A minibinder against a thioredoxin domain-containing protein from Capnocytophaga

The surface covered by the binder comprised two helical stretches of the target and their adjoining loops, where aliphatic and tryptophan side chains lay among lysines and an arginine. The target was a thioredoxin domain-containing protein from Capnocytophaga, and the binder was a helical chain of 75 residues.

Target sequence: MKHLIITFLLTLIGLCGFSQNYLSNIELKNLENKSVNIATYNTVNHPIIISFWATWCAPCIKELKTFHKHYKQWQSKYNVELLAIATDDAKTKNRVKSLVKGAQWQYTIFFDDNQELKRSLNIANIPYTLILYKGKAVFVHSGYTPGVETEIEKKLQLLTY

Starting binder: VELDEYDERMLRRFLRENGYSERYYEVILQFYRENGYRGGQDYEEYERRFEEFARRNNVYFDPDHLGVFLHFFLD

Backbone model:
Amino acid sequence: MKHLIITFLLTLIGLCGFSQNYLSNIELKNLENKSVNIATYNTVNHPIIISFWATWCAPCIKELKTFHKHYKQWQSKYNVELLAIATDDAKTKNRVKSLVKGAQWQYTIFFDDNQELKRSLNIANIPYTLILYKGKAVFVHSGYTPGVETEIEKKLQLLTY
Amino acid sequence: VELDEYDERMLRRFLRENGYSERYYEVILQFYRENGYRGGQDYEEYERRFEEFARRNNVYFDPDHLGVFLHFFLD
Repeated sequence: MKHLIITFLLTLIGLCGFSQNYLSNIELKNLENKSVNIATYNTVNHPIIISFWATWCAPCIKELKTFHKHYKQWQSKYNVELLAIATDDAKTKNRVKSLVKGAQWQYTIFFDDNQELKRSLNIANIPYTLILYKGKAVFVHSGYTPGVETEIEKKLQLLTY
Repeated sequence: VELDEYDERMLRRFLRENGYSERYYEVILQFYRENGYRGGQDYEEYERRFEEFARRNNVYFDPDHLGVFLHFFLD
């Protein structure tokens, strides 16, 4: 009886597995001013690209312009979603909507205008790009490097073939 | 410093929808021809140079649109 209970409890713990929770419980607003708990993305069963940027960050804009050329194909082939996390503070926050509309970006936009999410991930500099898969950061790139979109696609292929 | 046909149409559309004159596309082209933009320039310096250019040429712009103009000319 006691041995079976201990074995059953250990088995239940093992069956629950180790959940990866790379994203903290942080509420961010989207472009529609709706609050979303970003941690809900830890549990989705498709790849998530997360890109930290700002409207004043020219290398960020260059990177996201490059991703824009590929994003429709990436969505179709890999079922990926890109979250573009705007780190603009109150002074430049209202430029985000104009830029996204003018560039016709199809990304999901969140505001990290107090930089809480950025800090929780120990991100010092932007652009910063990662792939989240089943609660794990499986790809990380700090700064802008021409050709990073090729590395991202290679990773997406490995995750979704 | 020239945009391809698609990017030119998209920028011209943006300008019309936001109340810029028809010739404003050429104003933006003139800025980039005179000043150039080499990736890695500080955005505050870009903004200052665009403001100075606009004042010199007696033209209006919305500061919230600077990122849109930059988007089209970053390559």

All structures and outcomes were computed, so every verdict on binding is a prediction resting on the score of a modeled interface. Each mutant was compared with the parent sequence, the best binder up to that point.

D64N/V68A altered two residues in the binder's fourth helix. Asp64 had formed a salt bridge with target Arg95, and Val68 had packed against target Leu99 and Gly102. The mutant was far inferior by the score and had no reliable pose. Either the lost charge or the smaller nonpolar side chain could have been responsible.

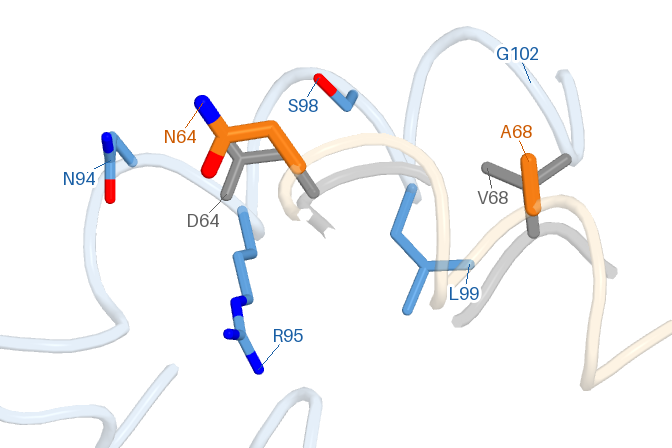
D64N/V68A overlaid on the parent pose near target Arg95, Leu99 and Gly102, with old side chains gray, new ones orange and target residues blue. Throughout, dashed lines are the polar contacts of just the one model drawn; the description keeps to bonds found in a majority of the models.

Y6N/D64S/F72T replaced the same aspartate, along with Tyr6, which grazed target Gln104, and Phe72, whose backbone hydrogen-bonded to target Lys65. By the score it fell far below the parent sequence. Its placement was uncertain, perhaps because two aromatic rings and a charge had gone together.

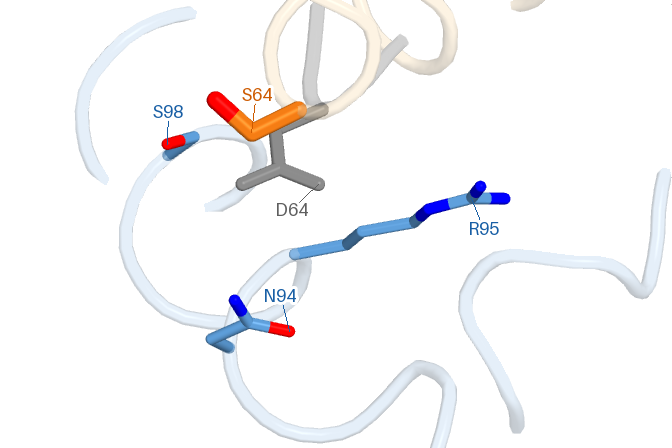
D64S overlaid on the parent pose near target Asn94, Arg95 and Ser98.

E47A/D64N/F72T changed Phe72 and both of the binder's salt-bridge partners for target Arg95, Glu47 and Asp64. The result was greatly inferior, again without a dependable pose. Leaving the arginine with neither carboxylate was a plausible cause, although F72T could have contributed.

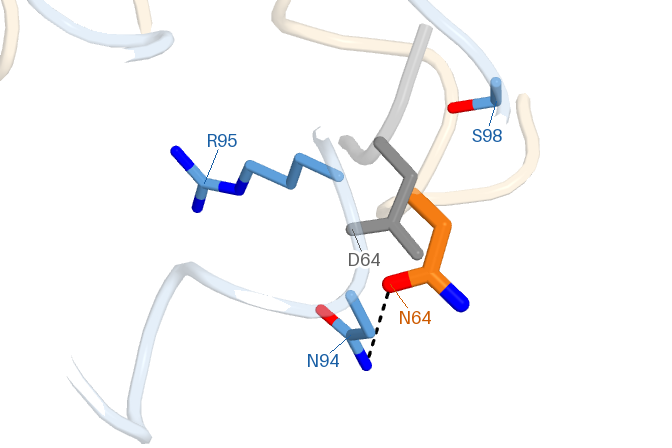
D64N beside target Asn94, Arg95 and Ser98.

In G39P/G67A/L74I, Gly39 had no steady contact and Gly67 brushed target Leu99. Leu74 lay against target Ile61 and Lys62, with a backbone hydrogen bond to Lys65. This mutant was superior by the score and became the parent sequence. Ile74 kept that bond and packed on target Ala58 and Lys62, Ala67 lightly touched target Thr55, Ile61 and Leu99, and Pro39 made no steady contact. Replacing glycines may have stiffened the binder, but the three effects could not be separated.

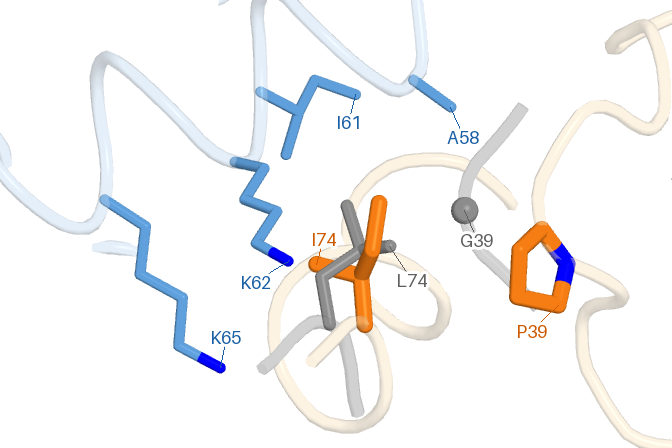
L74I and G39P, shown with target Ala58, Ile61, Lys62 and Lys65.

Y37Q/A67L replaced Tyr37, which rested on target Ala58, and the lightly contacting Ala67. It proved far inferior. Leu67 packed against target Thr55, Arg95 and Leu99, and new salt bridges formed elsewhere, but Gln37 lost contact and binder residues 64, 68 and 70 each gave up packing. The bulkier leucine may have pushed the helix out of position.

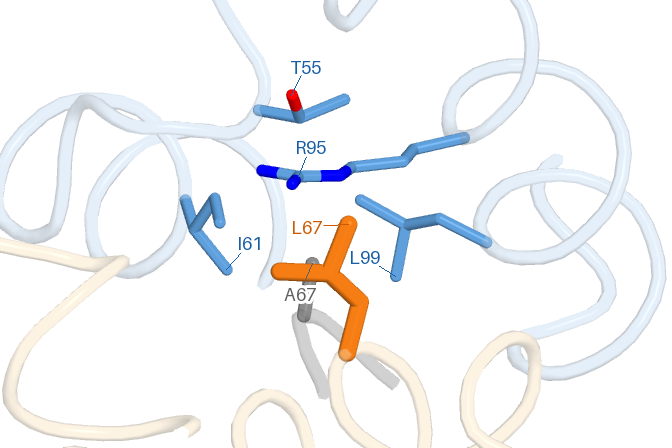
A67L among target Thr55, Ile61, Arg95 and Leu99.

H71D changed a histidine that packed against target Ile61, Lys65, Leu99 and Ala103 and hydrogen-bonded through its backbone to Lys65. The score marked it as much inferior, and no trustworthy pose emerged. Despite the nearby lysine, burying a carboxylate in this largely nonpolar site was probably costly.

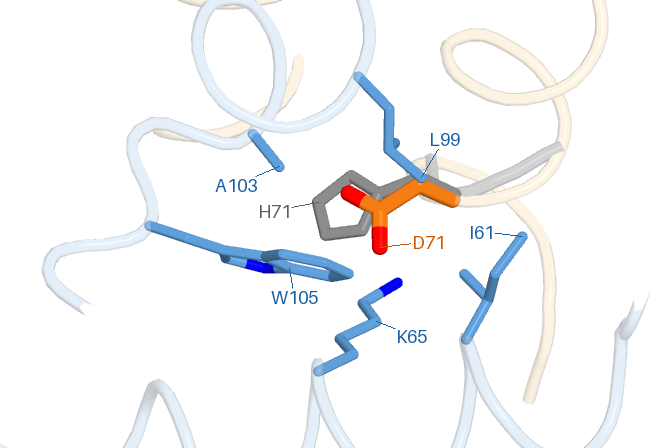
H71D with target Ile61, Lys65, Leu99, Ala103 and Trp105.

Y43F removed the hydroxyl from a third-helix ring that lay against target Trp56. The mutant was superior and was carried forward. Phe43 kept the same contact, so the contacts did not explain the gain; the ring may have packed more easily without a polar group to accommodate.

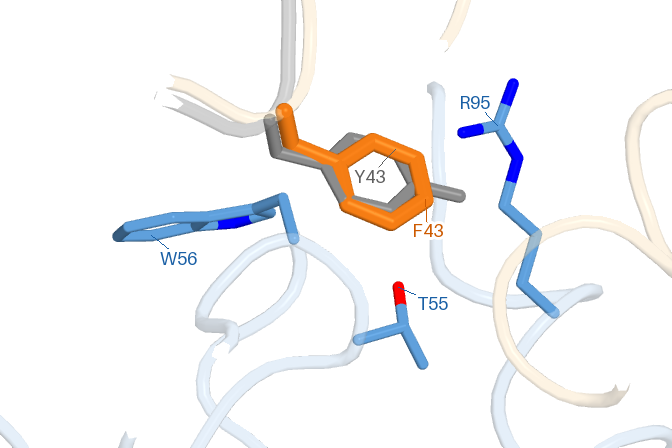
Y43F beside target Thr55, Trp56 and Arg95.

F43L then exchanged that ring on target Trp56 for an aliphatic side chain. It ranked far below the parent sequence. Leu43 still touched the tryptophan, which suggested that contact alone was insufficient and that the broad, flat face shared by tyrosine and phenylalanine mattered.

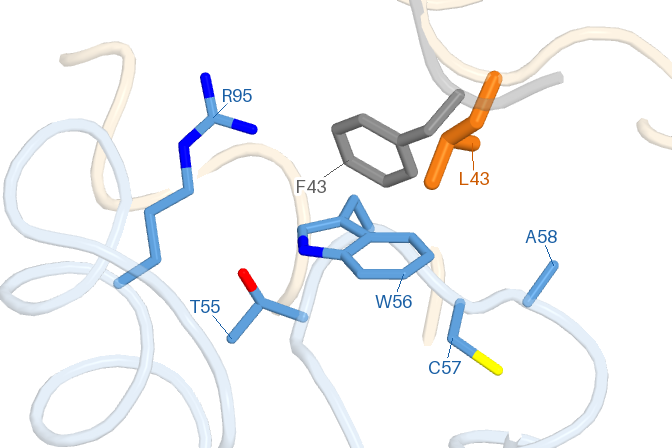
F43L near target Thr55, Trp56, Cys57, Ala58 and Arg95.

D64G/L70G/F72K replaced Asp64, packed on target Arg95, Leu70, packed on target Ala58, and Phe72, backbone-bonded to target Lys65. The score was greatly inferior and the pose unresolved. Two glycines could have loosened the helix, and the added lysine faced an already basic surface.

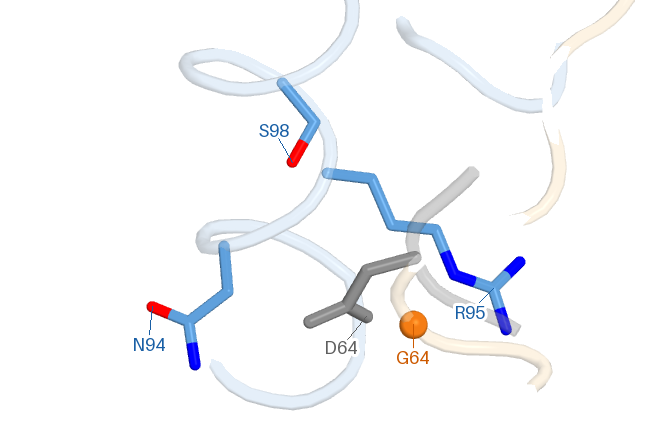
D64G overlaid on the parent pose near target Asn94, Arg95 and Ser98.

M10L/H71V changed Met10, which lay on target Gln104, and His71, whose contacts now included target Trp105. Superior by the score, it became the parent sequence. Leu10 stayed on Gln104. Val71 gave up packing on target Lys65 and Trp105 but retained Ile61, Leu99, Ala103 and the backbone bond, while binder Ala67 and Ile74 gained packing on target Leu99 and Ile61, respectively. A compact nonpolar residue may have let the helix seat better, though L10 and V71 were not introduced separately.

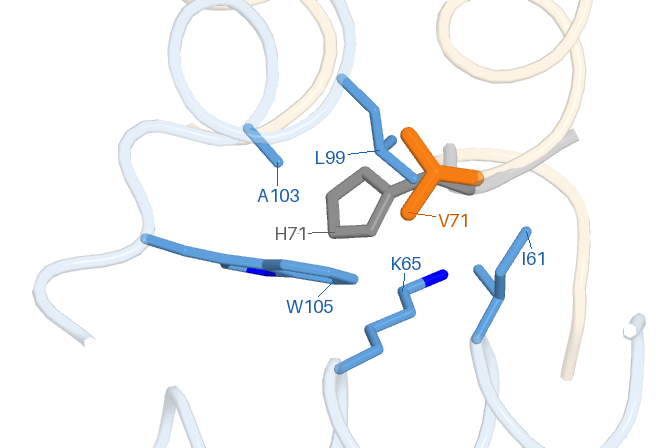
H71V with target Ile61, Lys65, Leu99, Ala103 and Trp105.

E51R/Y60R substituted two residues with no steady hold on the target. The score rated this mutant superior, and both mutations were kept. Neither arginine made a steady contact, leaving the gain without a direct explanation; an effect on the binder's own fold was possible.

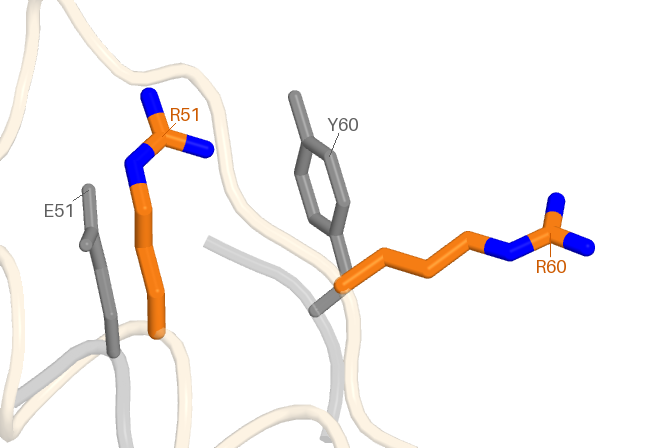
E51R and Y60R, with no target residue close enough to be drawn.

In F14E/F43Q, Phe14 had covered target Ser98 and Gly102, and Phe43 had packed on target Thr55, Trp56 and Arg95. The mutant was inferior by a wide margin and could not be placed with confidence. Polar side chains presumably could not replace the packing of the two rings.

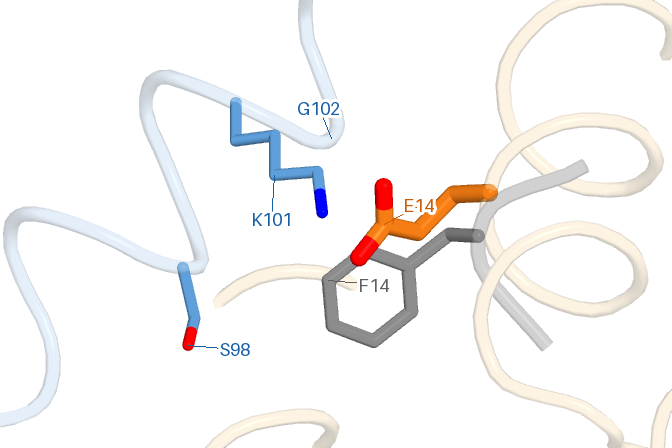
F14E near target Ser98, Lys101 and Gly102.

Y6F/E47D altered Tyr6, now hydrogen-bonded to target His68, and Glu47, still paired with target Arg95. A large drop in the score followed. Neither new residue kept a steady contact. Phenylalanine lacked the bonding hydroxyl, and aspartate, one methylene shorter than glutamate, probably fell short of the arginine.

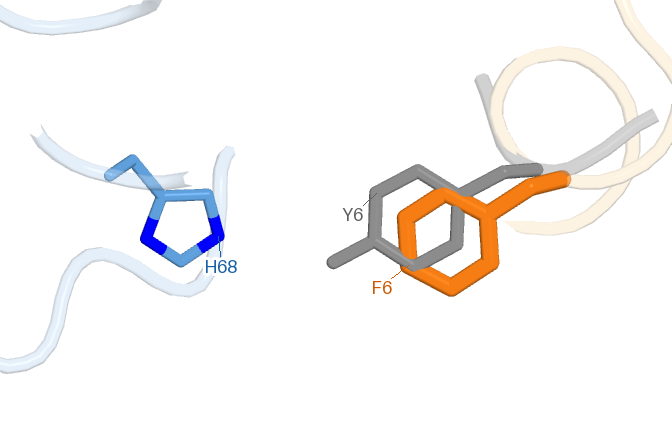
Y6F beside target His68.

D64A removed the carboxylate of Asp64, which in this parent sequence packed on target Asn94. This single mutation was far inferior. Ala64 only grazed target Arg95, and binder Tyr6 lost its hydrogen bond. The aspartate thus seemed to matter even without a salt bridge, perhaps by complementing the nearby positive charge or stabilizing the start of its helix.

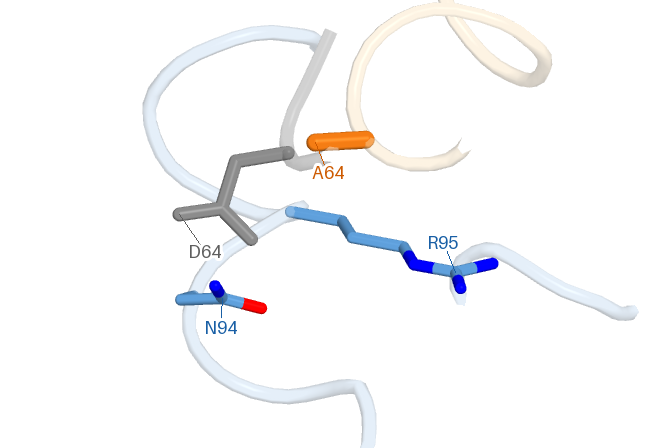
D64A beside target Asn94 and Arg95.

V68A/F72I reduced Val68, then on target Ser98, and Phe72, then on target Ala103. By the score it was much inferior. Ala68 merely brushed target Ser98 and Leu99, and Ile72 scarcely reached target Lys65. The smaller side chains apparently left the interface underfilled, and a new salt bridge from binder Asp7 to Lys65 did not compensate.

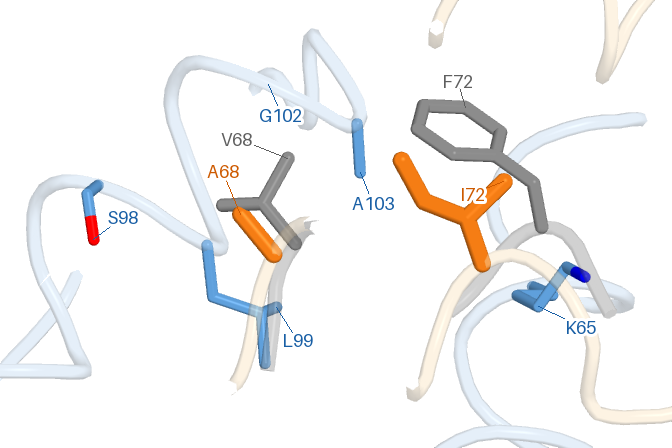
V68A/F72I with target Lys65, Ser98, Leu99, Gly102 and Ala103.

D64V/V71Y/I74V changed Asp64 on target Asn94, Val71 on target Ile61, Lys65 and Leu99, and Ile74 on target Ala58, Ile61 and Lys62. The mutant was far inferior and yielded no credible pose. Tyrosine may have crowded its site, but losing the aspartate or shortening the isoleucine could also have accounted for this.

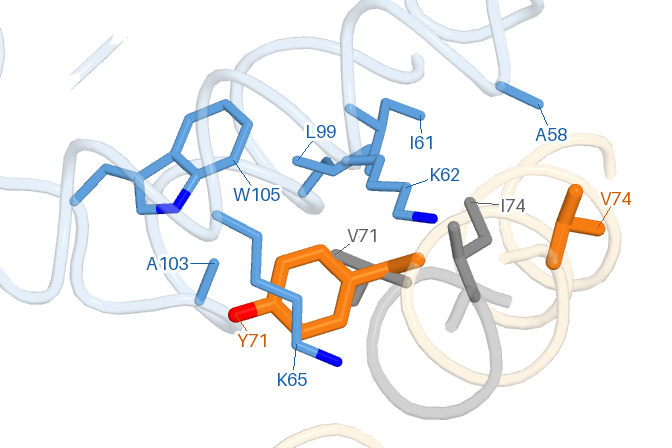
V71Y and I74V near target Ala58, Ile61, Lys62, Lys65 and Leu99.

E17Q/E47D combined a mutation at Glu17, which had no steady contact, with one at Glu47, the partner of target Arg95. It scored far below the parent sequence. Gln17 stayed clear of the target, Asp47 again formed no salt bridge, and several first-helix contacts disappeared. The repeated loss pointed to the shorter acid, although E47D was never tested alone.

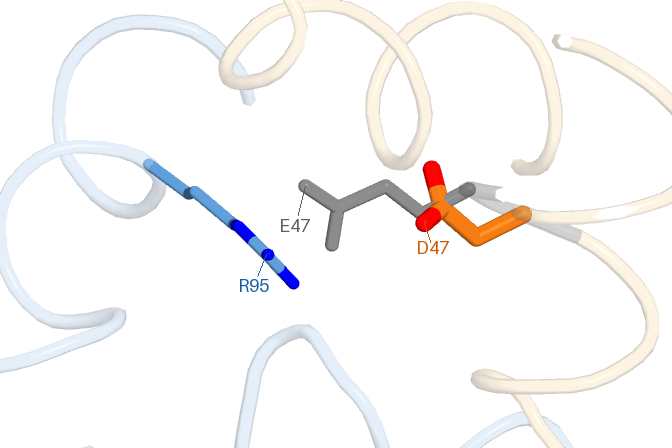
E47D beside target Arg95.

The best design overall was the one reached with E51R/Y60R, carrying M10L/G39P/Y43F/E51R/Y60R/G67A/H71V/L74I. It was far superior to the starting binder by the score, and its interface was predicted with confidence.

Final binder: VELDEYDERLLRRFLRENGYSERYYEVILQFYRENGYRPGQDFEEYERRFREFARRNNVRFDPDHLAVFLVFFID

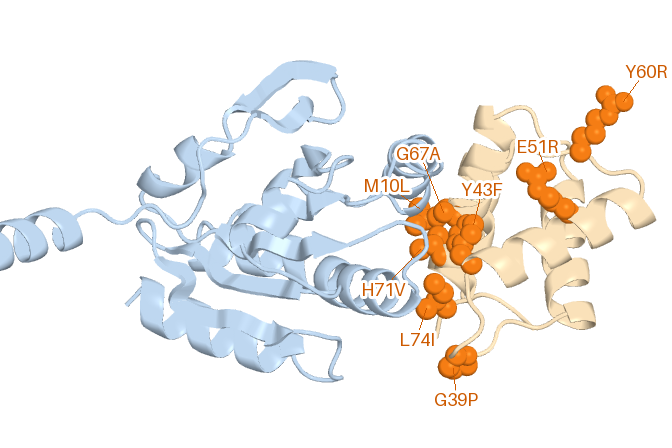
The final complex, with the target pale blue, the binder pale orange and side chains that differ from the start as orange spheres.

The predictions favored a nonpolar core of well-fitted side chains. Binder position 43 called for an aromatic ring against target Trp56, with phenylalanine preferred to tyrosine and leucine a poor substitute. Val71 and Ile74 covered target Ile61 and its neighbors, supported by Ala67, Val68 and Phe72, while Leu10 and Phe14 covered the stretch from target Ser98 to Gln104. Most of these preferences came from combined mutations and were correspondingly less certain.

Around that core, the models favored Glu47 reaching target Arg95, Asp64 beside target Asn94 and Tyr6 bonded to target His68, with the binder's backbone at 71, 74 and 75 engaging target Lys65 and Lys62. The clearest changes to avoid were an acid at 71, loss of the ring at 43 and removal of Asp64. More tentatively, the predictions disfavored a shorter acid at 47, added bulk at 67 or 71, and smaller side chains at 68 and 72.